# Shaping a nanobody against a cyanovirin-N domain

A tryptophan lying in a strand, just after a run of glycines, marks the site studied here on a cyanovirin-N domain-containing protein from Emmonsia crescens. The binder was a nanobody. All structures and outcomes came from computational prediction, and real binding may differ.

Target: MKIFLPFALALISLGPKTVAAECYAQEGSEHCADRRSVYDSVNDYCIANFNSHANGGYKVYTYRTGKVIISHIGTWNSASECMTAGYSVLSDCYGLKDGGGWVGNGKSFNIQYCDLK

Starting nanobody: QVQLVESGGGSVQAGGSLRLSCAASGNTSSIKVMGWFRQAPGKEREGVAALRKSDGTTYYADSVKGRFTVSLDNAKNTVYLQMNSLKPEDTALYYCAARARDLKFPPFLFGLMNYWGQGTQVTVSA

Folding the sequences together gives this model.
Amino acid sequence: MKIFLPFALALISLGPKTVAAECYAQEGSEHCADRRSVYDSVNDYCIANFNSHANGGYKVYTYRTGKVIISHIGTWNSASECMTAGYSVLSDCYGLKDGGGWVGNGKSFNIQYCDLK
Amino acid sequence: QVQLVESGGGSVQAGGSLRLSCAASGNTSSIKVMGWFRQAPGKEREGVAALRKSDGTTYYADSVKGRFTVSLDNAKNTVYLQMNSLKPEDTALYYCAARARDLKFPPFLFGLMNYWGQGTQVTVSA
Repeated sequence: MKIFLPFALALISLGPKTVAAECYAQEGSEHCADRRSVYDSVNDYCIANFNSHANGGYKVYTYRTGKVIISHIGTWNSASECMTAGYSVLSDCYGLKDGGGWVGNGKSFNIQYCDLK
Repeated sequence: QVQLVESGGGSVQAGGSLRLSCAASGNTSSIKVMGWFRQAPGKEREGVAALRKSDGTTYYADSVKGRFTVSLDNAKNTVYLQMNSLKPEDTALYYCAARARDLKFPPFLFGLMNYWGQGTQVTVSA
């Protein structure tokens, strides 16, 4: 009988070739962009940048309710693949932490949607 | 809250070396990552090297691995970039950057920087 590790724990422990989402460890920020604005920013970012080699460059999306800052490393096969990474961070982290990251297959996606406290 | 001041930029011939310094001041205890980015004319800003303060983990862009070394003097809150075997392609405005948020996986060291310096010019002539 195979014993399956929890999906999140197994991904965290497998290293650079694994798929993992991680929220920032630090809390306490204020002035967060609303969920719809963050979602729109992920879509716009991925559509524009999925096939570029943006090694540490970032984009800032400014809304009346806050800022969303997104960066990535590596090249994605499609905008949809990039969006899936961003959505997994939002699913795990929005409402709990100020942002987070996703890493897998030599690529990463990083997002912050709350101001520093 | 945090100010970053770069120094050490300048002109050098290809094959030469330069050392950049970045002193952090203000609420430096909040800083989790420090690093270096660069922007050449007509190009996007890119990550060069970064260091996590808690355990000294480093991460480098492929284009500089083996030539550049990032290091930290914790007592002075100063990060350094030693640049050896410089090429004309390394010509850029170099920025010091710092992040008050940490993530465990090393590629995230180039992620989302909260504080930036003004930049210091590095010019490498053939």

Numbering is sequential along each chain and follows no antibody scheme. In the starting model, the nanobody met the target mainly through its CDR3 loop. Each round altered the best design so far, called the reference.

## Round 1: A100G/L103I

This pair of CDR3 replacements ranked worse than the starting design. Binder A100 had rested against target L116, and binder L103 against target E22, C23 and Y24. The variant could not be placed confidently. Either the lost methyl group or the shifted branch point might have loosened the packing.

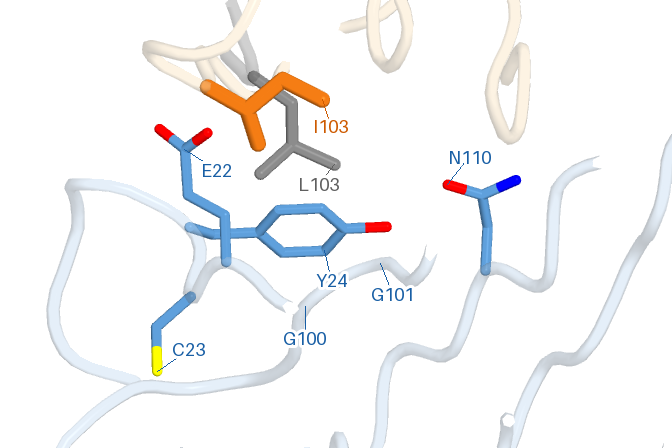
L103I beside target E22, C23 and Y24, with the old side chain gray, the new one orange and target residues blue. Dashes in these pictures mark polar contacts in a single prediction; some don't hold up in repeat predictions, and the text doesn't count them.

## Round 2: L103G/K104R

The variant scored far below the reference. Glycine removed the leucine that had covered target E22 to Y24, while arginine kept the charge of binder K104, whose backbone had hydrogen-bonded to target E22. No reliable pose emerged. Lost packing and a floppier loop were plausible causes, though neither replacement was tested alone.

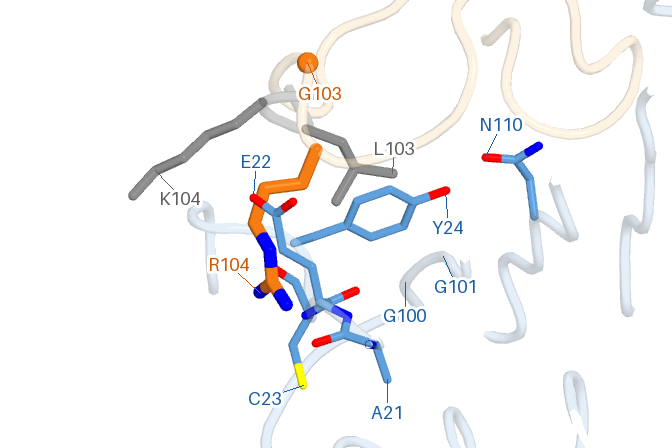
L103G/K104R, laid onto the earlier pose, near target E22, C23 and Y24.

## Round 3: F110E

This replacement was expected to hurt greatly. Binder F110, in CDR3, had only grazed target I73, too little to explain why the pose became uncertain. The ring may have supported the loop itself, a role poorly suited to a carboxylate.

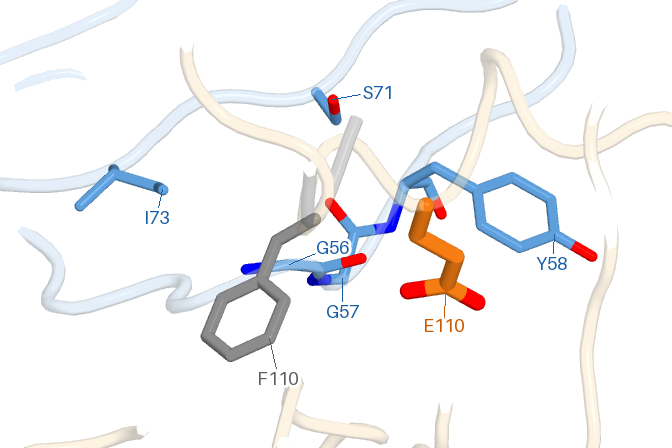
F110E, superposed on the earlier pose, near target Y58, S71 and I73.

## Round 4: F108R

Arginine here ranked worse. The binder's CDR3 phenylalanine had lain across target G101, W102 and V103, and without it the model found no dependable arrangement. That largely uncharged stretch of strand probably offered little compensation for burying a charge.

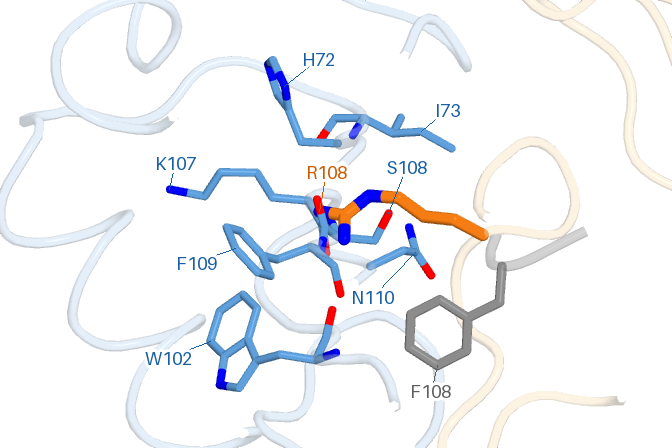
F108R, placed on the earlier pose, near target W102, S108 and N110.

## Round 5: L103Y/L112R

Together these replacements scored far below the reference. Binder L112, also in CDR3, had packed against target I69, I70 and N110. The variant lacked a trustworthy pose, perhaps because arginine brought charge to those isoleucines, or because tyrosine crowded target E22 to Y24.

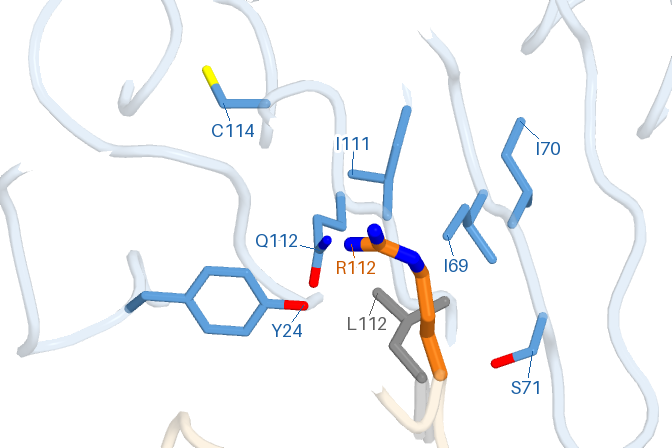
L112R, overlaid on the earlier pose, near target I69, I70 and Q112.

## Round 6: K32G

The variant ranked far worse. Binder K32, in CDR1, had leaned on target Q26, and with glycine the placement became doubtful. That contact seemed modest for so large an effect, so added loop flexibility may have contributed.

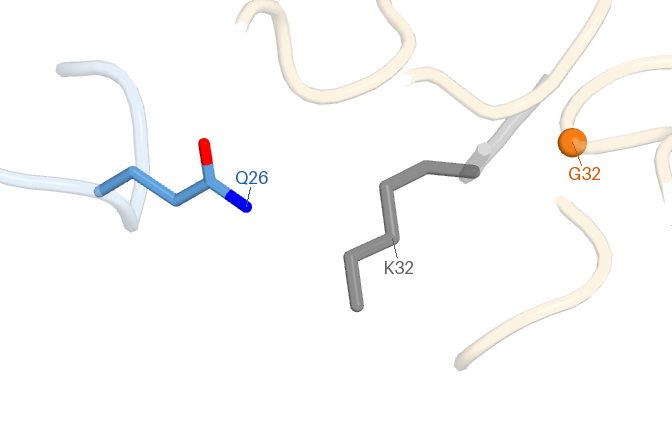
K32G beside target Q26.

## Round 7: F108W

Tryptophan was expected to hurt. It kept the aromatic character that had met target G101 to V103, yet gave no convincing pose. Its double ring was possibly too bulky for the space along that strand.

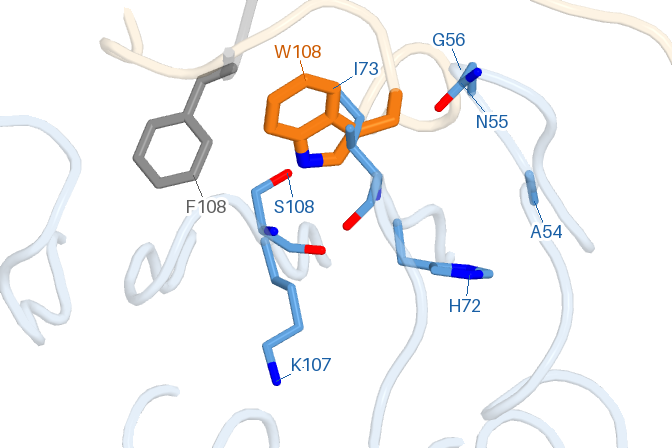
F108W, laid onto the earlier pose, near target I73, K107 and S108.

## Round 8: K104R/L112P

This pair ranked far better and became the reference. Binder R104 kept the backbone hydrogen bond to target E22. Binder P112 still met target I69 and N110, but exchanged I70 for Q112.

The modelled interface also widened. Binder E44 formed a salt bridge with target K59, binder R45 hydrogen-bonded to target Y58, and binder Y59 reached target I73, although the backbone bond from binder D102 to target Q26 disappeared. Proline restricts the backbone and may have held CDR3 in a shape that brought the framework closer, but the credit belonged to the pair.

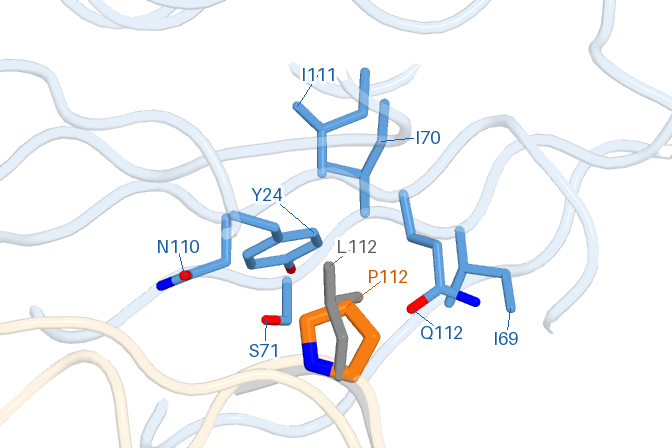
L112P among target I69, I70, N110 and Q112.

## Round 9: R101Q/F110S

These replacements scored far below the new reference. In CDR3, binder R101 had packed against target Y24 and D98, hydrogen-bonded to Q26 and formed a salt bridge with D98, while binder F110 had rested on target I73. Glutamine could not supply the charge, nor serine the nonpolar surface. Either loss might explain the unresolved pose.

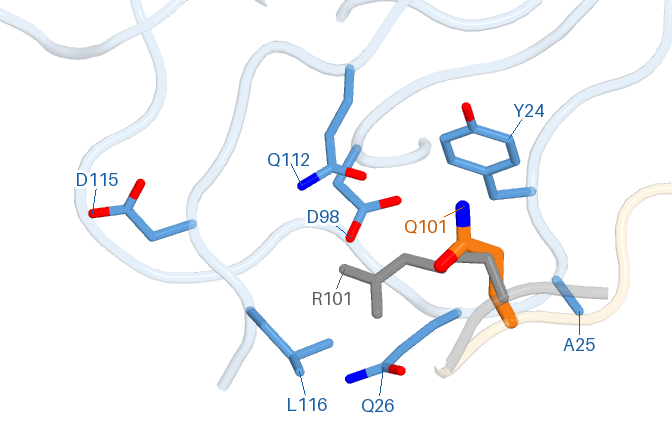
R101Q, superposed on the earlier pose, near target Y24, Q26 and D98.

## Round 10: P107I/F110D

The combination was expected to hurt severely. Binder P107, in CDR3, had only brushed target I73, V103 and S108, and the variant could not be positioned with confidence. As in rounds 3 and 9, a polar residue had displaced binder F110 beside target I73, which cast suspicion on the aspartate.

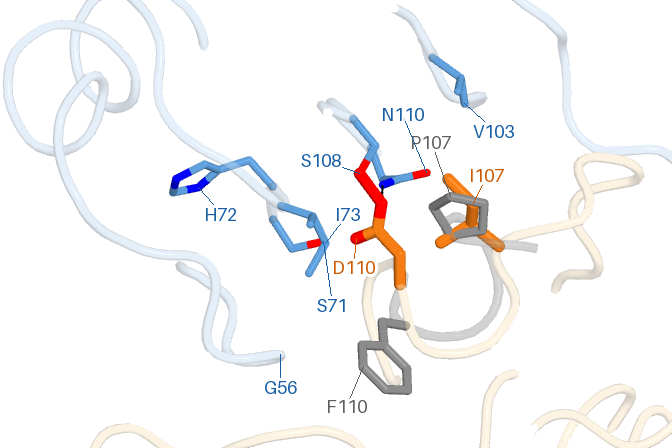
P107I/F110D near target I73, V103 and S108.

## Round 11: P107I/F108Y

This variant scored above the reference and took its place. Binder I107 packed against target I73, V103, K107 and S108, apparently filling space that proline had left open. Binder Y108 retained the packing on target G101 to V103 and S108, gave up N110, and added hydrogen bonding to the backbone of G101 to V103.

Elsewhere, binder D102 regained its bond to target Q26 and binder L103 reached target G100, while binder F105 left target A20. This round alone could not apportion the gain.

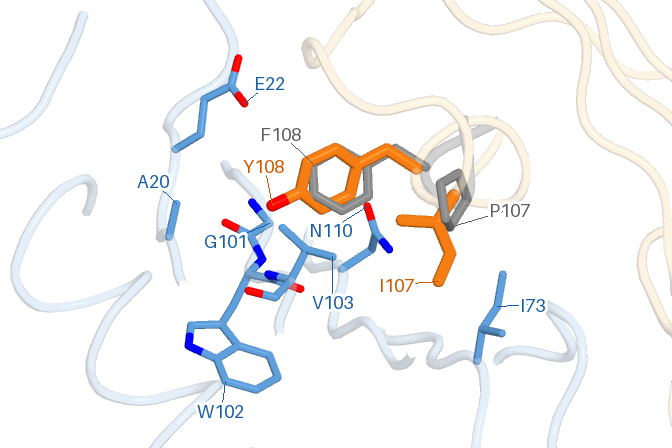
P107I/F108Y beside target I73, G101, W102 and V103.

## Round 12: Y108M

Methionine ranked about level with tyrosine and was not adopted. It covered target G101 to V103 without the hydrogen bonds or the contact with S108. Binder R45 also lost its bond to target Y58, and binder P112 its contact with target I111. The tie suggested that covering the strand mattered more than bonding to it.

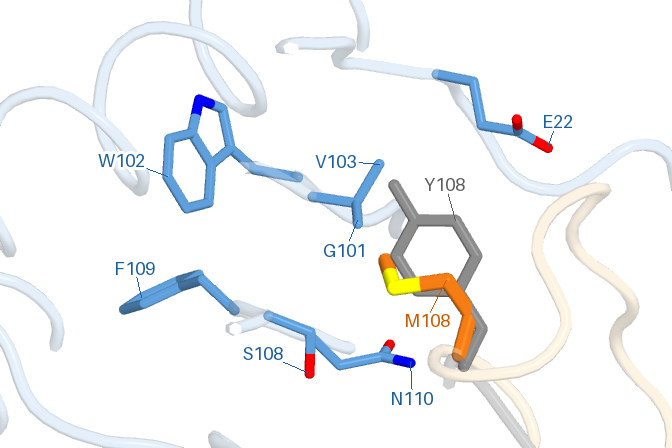
Y108M against target G101, W102 and V103.

## Round 13: N114R

The replacement ranked far worse. Binder N114, late in CDR3, had hydrogen-bonded to target Q112 and packed against L116. Arginine left the pose in doubt, perhaps because its long, charged side chain could not reproduce the close fit of a short amide.

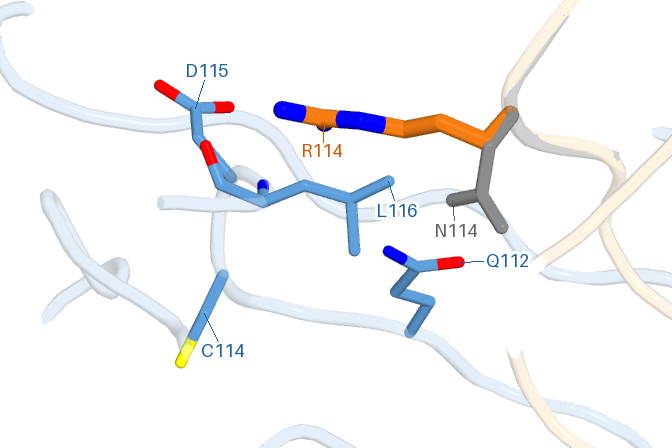
N114R, overlaid on the earlier pose, near target Q112 and L116.

## Round 14: R104L/Y115N

This pair scored far below the reference. Binder L104 preserved the backbone bond to target E22 but placed no positive charge near it. At the end of CDR3, binder N115 made no lasting target contact, whereas tyrosine had packed against target L116. Binder R101 picked up L116, but binder P112 lost target I111 and Q112. Either replacement could have been responsible.

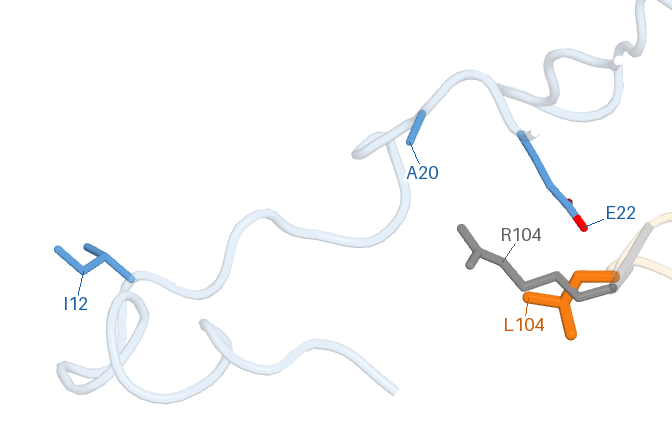
R104L near target A20 and E22.

## Round 15: Y108F

The return to phenylalanine was expected to help, and it was kept. Binder F108 gave up the hydrogen bonds but packed against target E22 as well as G101 to V103 and S108. The hydroxyl's bonds may not have repaid the cost of removing it from water. The design now differed from the round 8 reference only by P107I, which isolated that replacement as favorable.

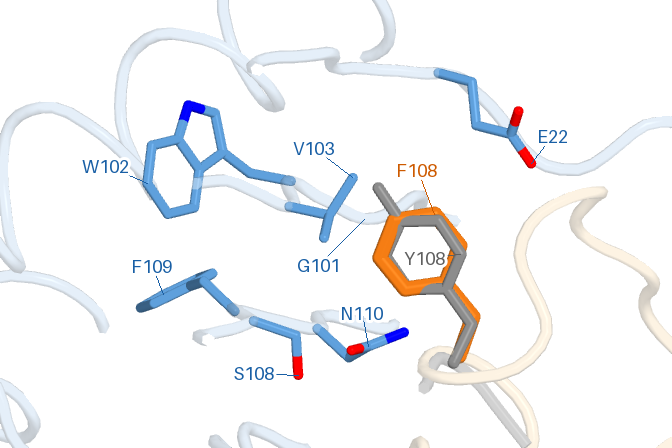
Y108F beside target E22, G101, W102 and V103.

## What the predictions favored

The best design came from round 15 and carried K104R/P107I/L112P. It ranked far better than the start, with a confidently predicted interface.

Final nanobody: QVQLVESGGGSVQAGGSLRLSCAASGNTSSIKVMGWFRQAPGKEREGVAALRKSDGTTYYADSVKGRFTVSLDNAKNTVYLQMNSLKPEDTALYYCAARARDLRFPIFLFGPMNYWGQGTQVTVSA

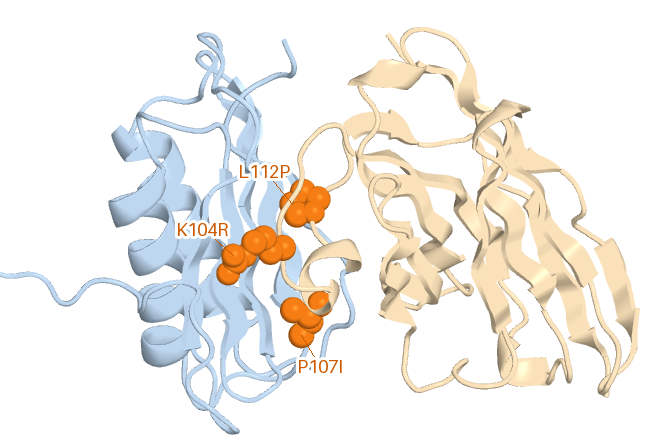
The whole final complex, with the target pale blue, the nanobody pale orange and side chains that differ from the start as orange spheres.

The predictions favored nonpolar CDR3 side chains across the target's strands. Binder position 108 did best with phenylalanine over target G101 to V103, and it tolerated tyrosine and methionine. Isoleucine suited position 107 and phenylalanine suited 110, both against target I73. Leucine at 103, on target E22 to Y24, and proline at 112, on target I69, completed this surface, though both were varied only in pairs.

Polar contacts surrounded that core. Binder R101 and R104 formed salt bridges with target D98 and E22, respectively, and binder N114 bonded to target Q112. Framework E44, R45 and G47 engaged target K59, Y58 and N55, while binder A100 and Y115 rested on target L116.

The predictions disfavored arginine or tryptophan at binder position 108, polar residues at 110, arginine at 114 and glycine at 32. Overall, they favored snug packing on the strands, with charged side chains kept beside an opposite charge.